Substitutions in a nanobody modelled against a DUF1871 protein

The target is a DUF1871 domain-containing protein from an unclassified Geomicrobium, possibly just one domain of it: MTQTIEIAVKKIIDEWDPQLLLLGGAPLDEYDVEIKQIIVQLEKTSDANHLANRIKQIFDESFSDDHDWNACVRVAHIIWQERSSNH

The starting binder is a 119-residue nanobody: QVQLVESGGGLVQAGGSLRLSCAASGITDDITSMGWYRQAPGKERELVAGISIFLDEPYYADSVKGRFTISRDNAKNTVYLQMNSLKPEDTAVYYCAALRQSGDPYTYWGQGTQVTVSS

Predicted starting complex, target first:
Amino acid sequence: MTQTIEIAVKKIIDEWDPQLLLLGGAPLDEYDVEIKQIIVQLEKTSDANHLANRIKQIFDESFSDDHDWNACVRVAHIIWQERSSNH
Amino acid sequence: QVQLVESGGGLVQAGGSLRLSCAASGITDDITSMGWYRQAPGKERELVAGISIFLDEPYYADSVKGRFTISRDNAKNTVYLQMNSLKPEDTAVYYCAALRQSGDPYTYWGQGTQVTVSS
Repeated sequence: MTQTIEIAVKKIIDEWDPQLLLLGGAPLDEYDVEIKQIIVQLEKTSDANHLANRIKQIFDESFSDDHDWNACVRVAHIIWQERSSNH
Repeated sequence: QVQLVESGGGLVQAGGSLRLSCAASGITDDITSMGWYRQAPGKERELVAGISIFLDEPYYADSVKGRFTISRDNAKNTVYLQMNSLKPEDTAVYYCAALRQSGDPYTYWGQGTQVTVSS
């Protein structure tokens, strides 16, 4: 995975802001641990829905919460589209 | 850079309703989320509700779920908080917040509007 995909994933996840932590003033690297995990999973998945499941697992474990499945699907498809546009 | 103007606060009896509004002006085309925080005297500021403008997805604190609804105007940088079934413990100053990641600072706050719920 290139630095371009890492930048794209960070932009998408930070704009999602699923715990509203950035809105509340958290540092801009708040989600960077989860972003790194997503990039690892992106290389191990074969479709956007499998990526969505991994995104949900990553965030549910990190924040001990139940993240909305439809939001995870939308985020995963946007990420998948970024990967595919220059693949 | 971004100015936030809250309105709609006031005094209401327990069980009543209020609707708060927050209008954003200035450099607003890259706001990615907006929301409401509240602070009661002697307590820390706490999240009440927020919305990801990017995904149009709301989030609620457990204490307000089912009673409060956050929404926004599709054509405007305005968010609303409909507060139903108000309780005395909802008494606080309510602050609007907006996130603009390319801003400095990243988070913008309004001046706050007082909500007082009498028993």

The site on the target combines helical residues I12, D14 to W16, L22 to G24, A71, R74, V75 and I78 with loop residues D17 to L20, G25, L28, D65 and D68. At the start, the binder's CDR2 lies against the region around target W16, while its CDR3 and framework meet the leucines from L20 to L28.

All structures here are models, and every verdict on binding is a prediction drawn from them rather than a measurement. Numbering runs sequentially along each chain, with no antibody scheme. Each step alters the parent, meaning the best binder so far.

The first step is L55N in CDR2, where the leucine rests on target W16, A71 and R74 and its backbone hydrogen-bonds to R74. Computed binding goes down sharply, and the variant has no reliable pose. A polar amide is probably a poor match for the nonpolar surface offered by the tryptophan, the alanine and the arginine's stalk. L55 stays.

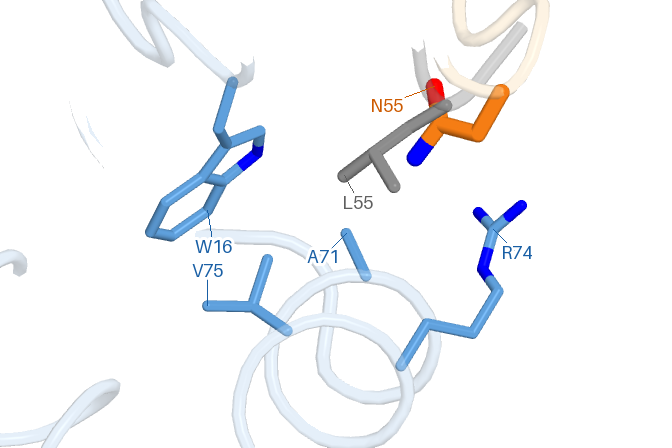
L55N laid onto the parent's pose, with the old side chain gray, the new one orange and target W16, A71, R74 and V75 blue. Only one of the repeated predictions is pictured each time, with dashes for its possible hydrogen bonds; the text follows the consensus of the predictions, so the two can differ.

Next comes E57D, also in CDR2. The glutamate sits near the like charge of target D68. This variant ranks higher and becomes the parent. D57 is still close to D68, but it hydrogen-bonds to target W16 and packs on A71, so the shorter reach seems to place the carboxylate more usefully. Nearby, binder S52 settles against W16 as F54 leaves it, and L55 reaches target V75. In CDR3, P105 takes over from Y106 on target L28.

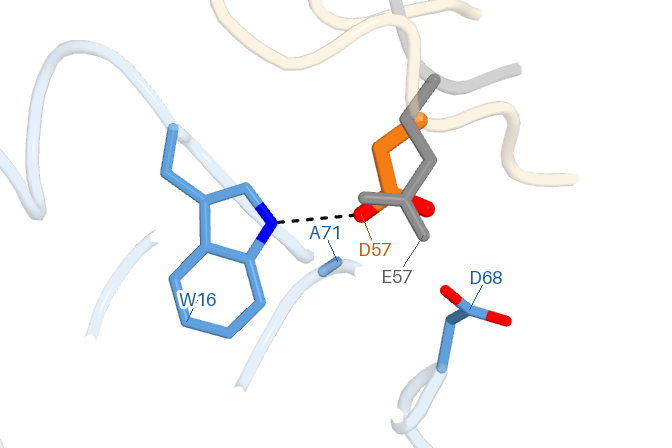
E57D with target W16, D68 and A71.

D57Y replaces that aspartate, with its bond to target W16 and its contact with A71, by a neutral aromatic ring. Computed binding is essentially unchanged, and D57 is retained. The tyrosine gives up both interactions and leans on target D68, while binder Q101 gains a hydrogen bond to the target's D14 backbone. Relief from charge repulsion may offset what is lost.

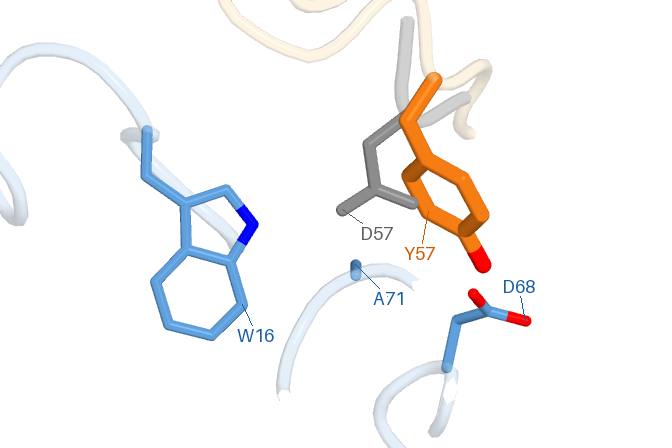
D57Y with target W16, D68 and A71.

S52D changes a CDR2 serine that lies against target W16 and hydrogen-bonds to its backbone. The variant is expected to be a much weaker binder and is dropped. No dependable pose emerges. In this parent, the likely difficulty is fitting a charged group, which cannot donate a hydrogen bond, where a small hydroxyl sits close to the target's main chain.

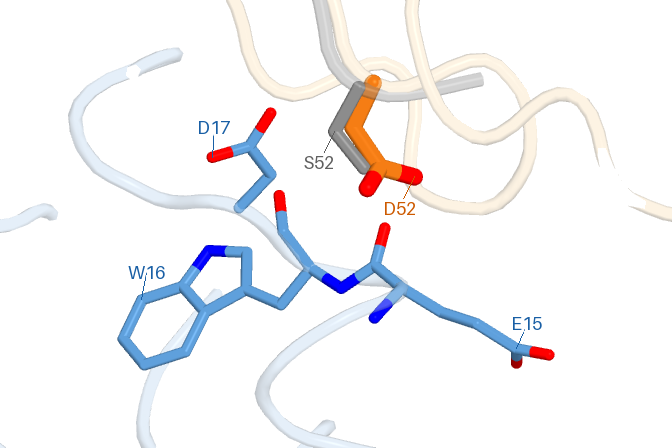
S52D laid onto the parent's pose, with target E15, W16 and D17.

G35F puts a large ring at the end of CDR1, where the glycine only grazes target L23. It ranks far lower, so the glycine stays. The model cannot place this variant with confidence. The absence of a side chain may be what leaves room for the target's leucines, though the ring could also disturb the nanobody's own packing.

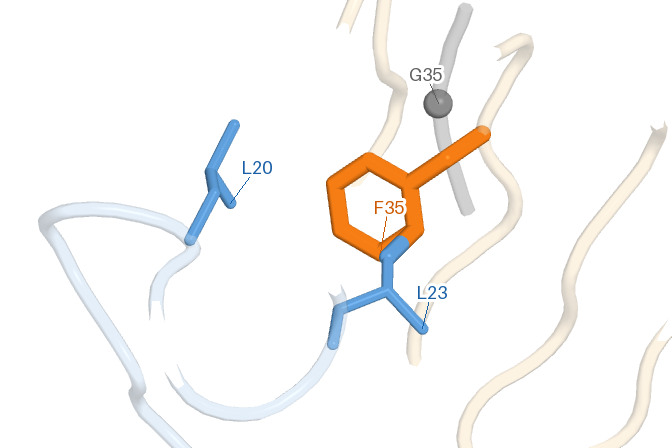
G35F with target L20 and L23.

With L55V, a shorter, branched side chain replaces the leucine, which now touches target W16 and V75 and keeps its backbone bond to R74. The substitution is expected to help greatly and is carried forward. Valine preserves those interactions and also packs on R74. Binder F54 returns to W16, the D56 backbone bonds to R74, and Q101 bonds to the target's D14 backbone. Taken with the asparagine result, this suggests that the position wants a nonpolar group, and that a compact one lets the whole loop seat better.

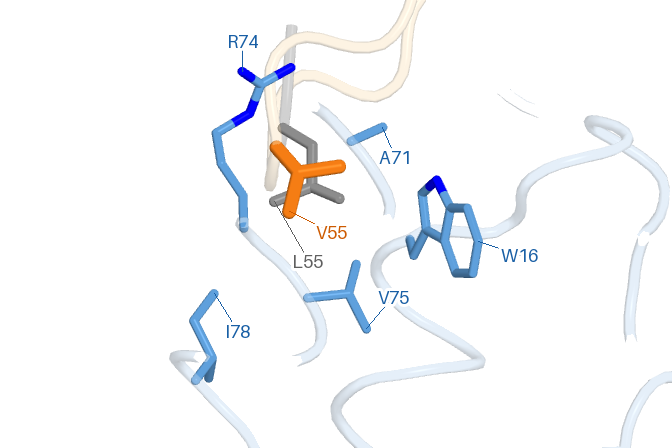
L55V with target W16, A71, R74, V75 and I78.

D57E restores the original glutamate in this newer parent, replacing the aspartate that bonds to target W16 and touches A71. Computed binding drops steeply, and D57 remains. E57 makes no lasting contact with the target. Binder V55 also loses target V75, D56 loses its bond to R74, and Y59 loses Q19. The two acids carry the same charge, so the extra methylene appears to be enough to unseat this part of CDR2.

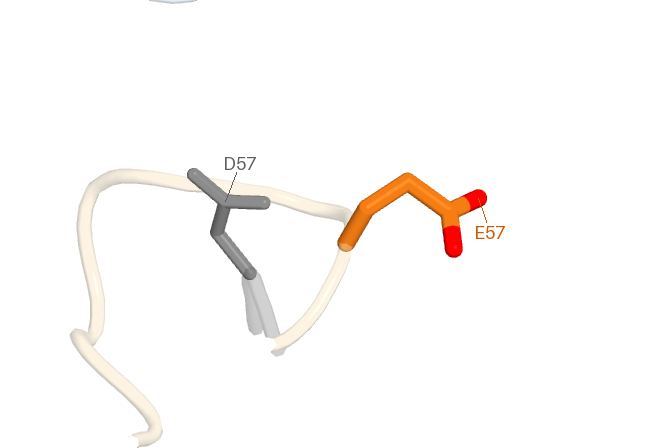
D57E with the parent laid onto the variant's pose and no target residue near enough to draw.

In CDR3, T107M replaces a threonine that both packs on target L23 and hydrogen-bonds to its backbone. This is expected to hurt badly and is not kept. Methionine still touches L23 but makes no such bond. Binder Y37 trades its packing on L23 for a backbone bond, and in CDR2 some new contacts come with the loss of F54 on target W16 and V55 packing on R74. The threonine's small size and hydroxyl probably help hold the interface in register.

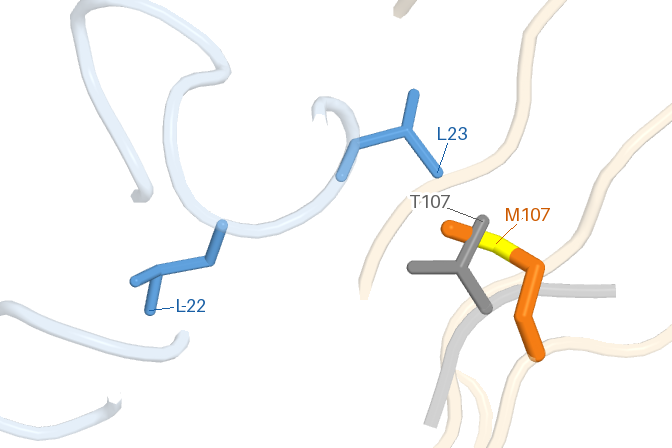
T107M with target L22 and L23.

D104E lengthens a CDR3 acid that just brushes target L28. The variant ranks level with the parent, which keeps D104. The glutamate does pack on L28, but a flexible, charged side chain against a leucine seems to add little.

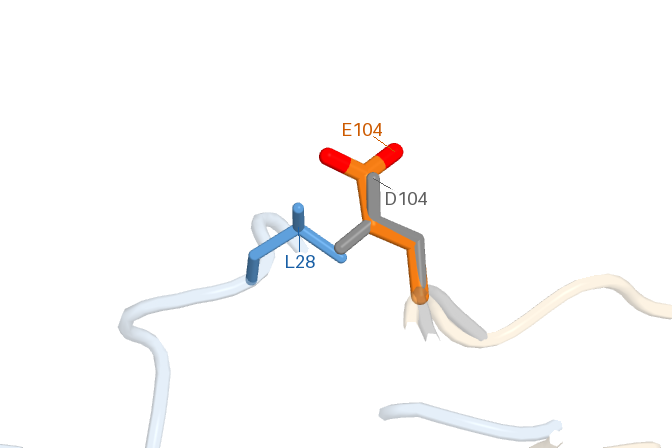
D104E with target L28.

The next step combines F54L, Q101L and P105A. In the parent, F54 covers target I12, E15, W16 and I78, Q101 touches E15 and bonds to the D14 backbone, and P105 rests on L28. Computed binding goes up, and all three are carried forward. L54 holds I12, E15 and I78 but not W16, L101 lies along D14 and E15 without the hydrogen bond, and A105 stays on L28. Binder S52 adds a bond to the target's E15 backbone and D57 packs on W16, while D56 loses its bond to R74. These nonpolar side chains may fit the surface more easily, but no single substitution can be credited.

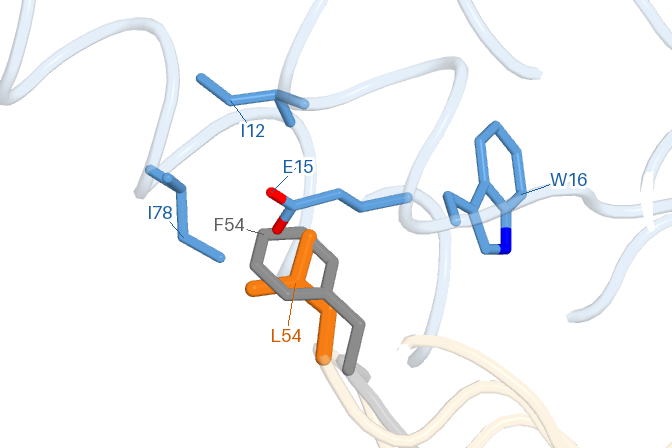
F54L with target I12, E15, W16 and I78.

S52D is now tried in this parent, whose serine packs on target W16 and bonds to the backbone of both E15 and W16. The variant ranks far lower and is set aside. Once more there is no trustworthy pose. With its immediate surroundings otherwise intact, the aspartate apparently cannot make up for the serine's backbone bonds.

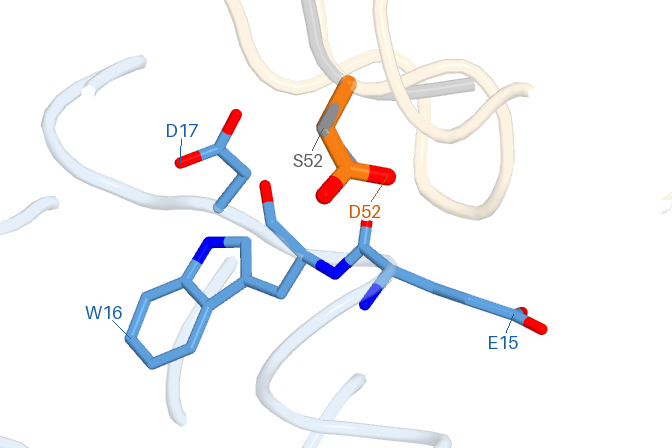
S52D laid onto the parent's pose, with target E15, W16 and D17.

L99T alters a CDR3 leucine that spans target L22 and L23. The result is expected to be a weaker binder, so L99 stays. Threonine reaches L23 only. Being shorter and partly polar, it probably covers this hydrophobic patch less well.

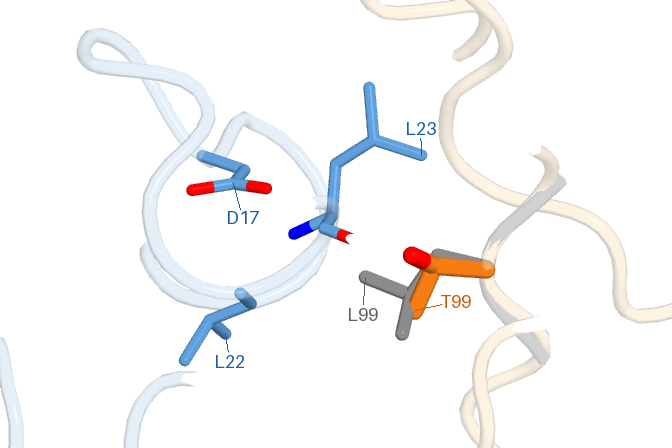
L99T with target D17, L22 and L23.

S52F puts an aromatic ring in place of the serine bonded to the target's E15 and W16 backbone. Computed binding falls a long way, and the parent stands. The variant finds no convincing pose. Phenylalanine cannot make the hydroxyl's bonds and is probably too bulky for a spot so near the target's main chain.

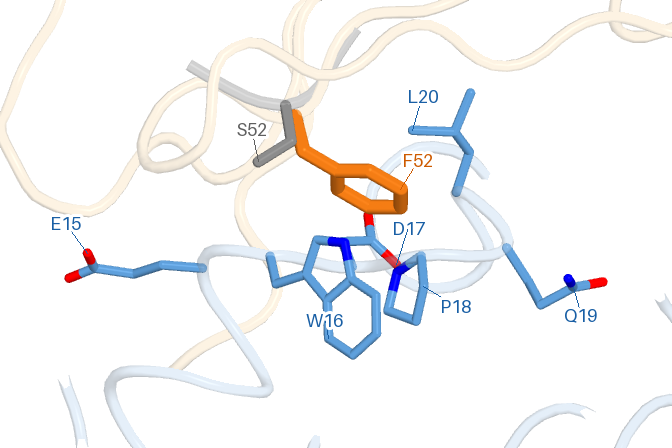
S52F laid onto the parent's pose, with target E15 through L20.

S33A, S52D, I53F and Y106T then arrive together. S33 in CDR1 lightly touches target D17, L20 and L23, S52 has its backbone bonds to E15 and W16, and neither I53 nor Y106 has a steady target contact. The combination ranks higher and becomes the parent. A33 grazes only L23, D52 packs on W16 without the serine's bonds, and F53 and T106 remain out of steady contact. Binder L54 gains packing on W16 as D57 loses it.

The contacts do not explain this gain. Since S52D alone ranked far lower in the same parent, one or more of its companions must change how it is accommodated, perhaps by making room or reshaping CDR2. Which one does so is unresolved.

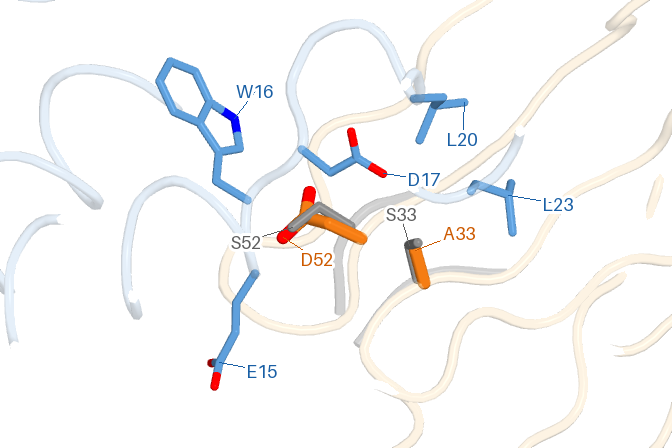
S52D and S33A with target E15, W16, D17, L20 and L23.

T107Y exchanges the threonine that packs on and bonds to target L23 for a much larger hydroxyl-bearing residue. It is expected to hurt, and T107 is kept. The tyrosine spreads over target L22, L23 and G25 and bonds to the L22 backbone instead. Binder Y37 and L47 form new interactions with L23, but Y37 and A97 stop packing on it, and L101 leaves target E15. As with methionine, a larger residue seems to disturb the fit around L23, even though this one touches more of the target.

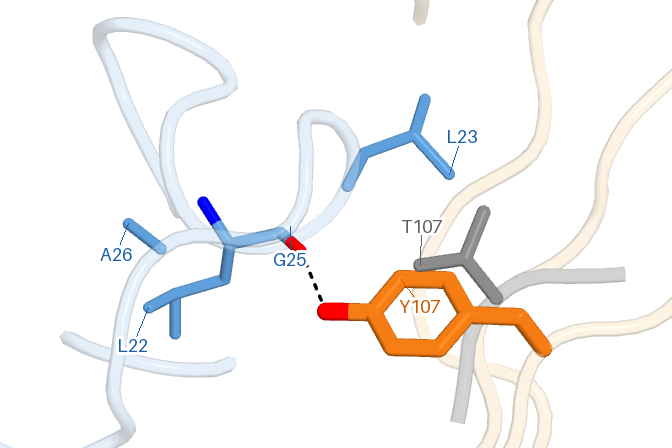
T107Y with target L22, L23, G25 and A26.

I51L swaps one isomer for another at a CDR2 position that hardly reaches target L20. Computed binding holds steady, and I51 is retained. The leucine is just as marginal a contact, which is likely why its shape matters so little.

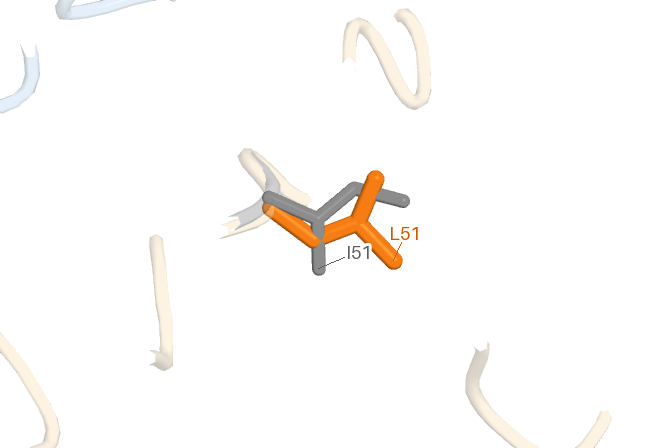
I51L, with no target residue near enough to draw.

L54I, L99F and A105K are made as a set. L54 lies on target I12, E15, W16 and I78, L99 on L22 and L23, and A105 on L28. The variant is expected to be a far weaker binder, and none of the three is kept. It has no reliable pose to inspect. Altered branching at 54, added bulk at 99 or a charge beside target L28 could each be responsible.

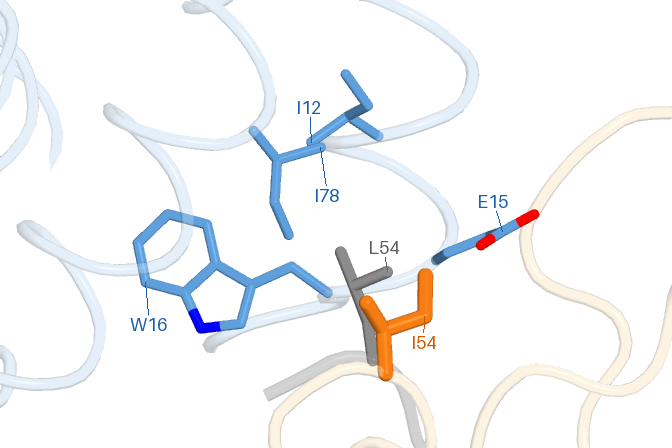
L54I laid onto the parent's pose, with target I12, E15, W16 and I78.

L99P places a proline where the leucine bridges target L22 and L23. It ranks far lower, leaving the parent unchanged. The model yields no confident placement. Proline lacks leucine's reach and also restricts the backbone, so it may both uncover the patch and distort CDR3.

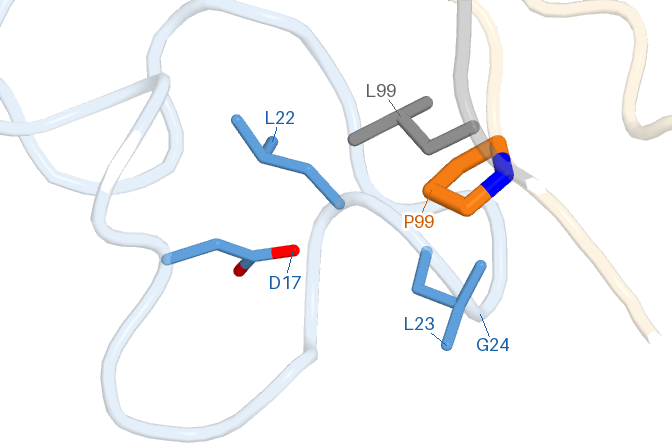
L99P laid onto the parent's pose, with target D17, L22, L23 and G24.

The best design overall is the one formed by the step that combined S33A, S52D, I53F and Y106T, and it also carries E57D, L55V, F54L, Q101L and P105A. It ranks far higher than the start, and its interface is predicted with confidence. Its sequence is: QVQLVESGGGLVQAGGSLRLSCAASGITDDITAMGWYRQAPGKERELVAGIDFLVDDPYYADSVKGRFTISRDNAKNTVYLQMNSLKPEDTAVYYCAALRLSGDATTYWGQGTQVTVSS

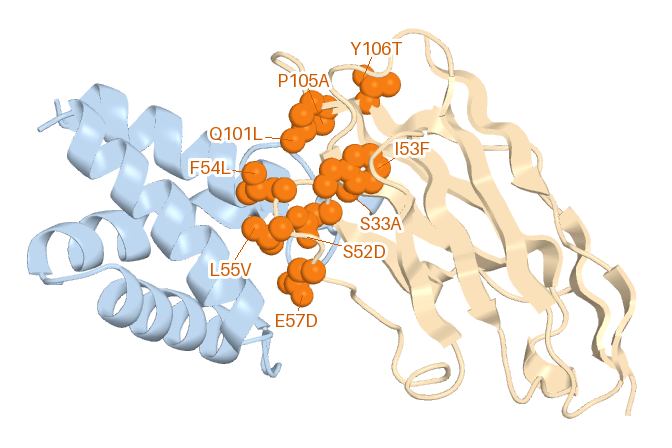
The final complex, with the target pale blue, the binder pale orange and side chains that differ from the start as orange spheres.

The predictions favor a binder that covers two patches on this target with modestly sized side chains. Around target W16, they favor a compact nonpolar valine at binder position 55, packing on W16, R74 and V75 with its backbone bonded to R74. Leucine at 54 covers target I12 and I78, although it was only tested alongside other substitutions. At 57, aspartate bonded to W16 is preferred to glutamate, and tyrosine ranked level with it in an earlier parent. Position 52 depends on context: serine is favored over single replacements, and aspartate is accepted only in company with the changes at 33, 53 and 106.

Around target L20, L22 and L23, the predictions favor leucine at binder position 99 for hydrophobic reach, threonine at 107 for a snug bond to the L23 backbone, and glycine over a large ring at 35. Binder Y37, L47, Y59 and A97 complete this patch but were never varied. Conservative changes at the peripheral positions 51 and 104 make little computed difference. The choices to avoid are a polar amide at 55, the longer acid at 57, threonine or proline at 99, and bulky side chains at 35, 52 or 107.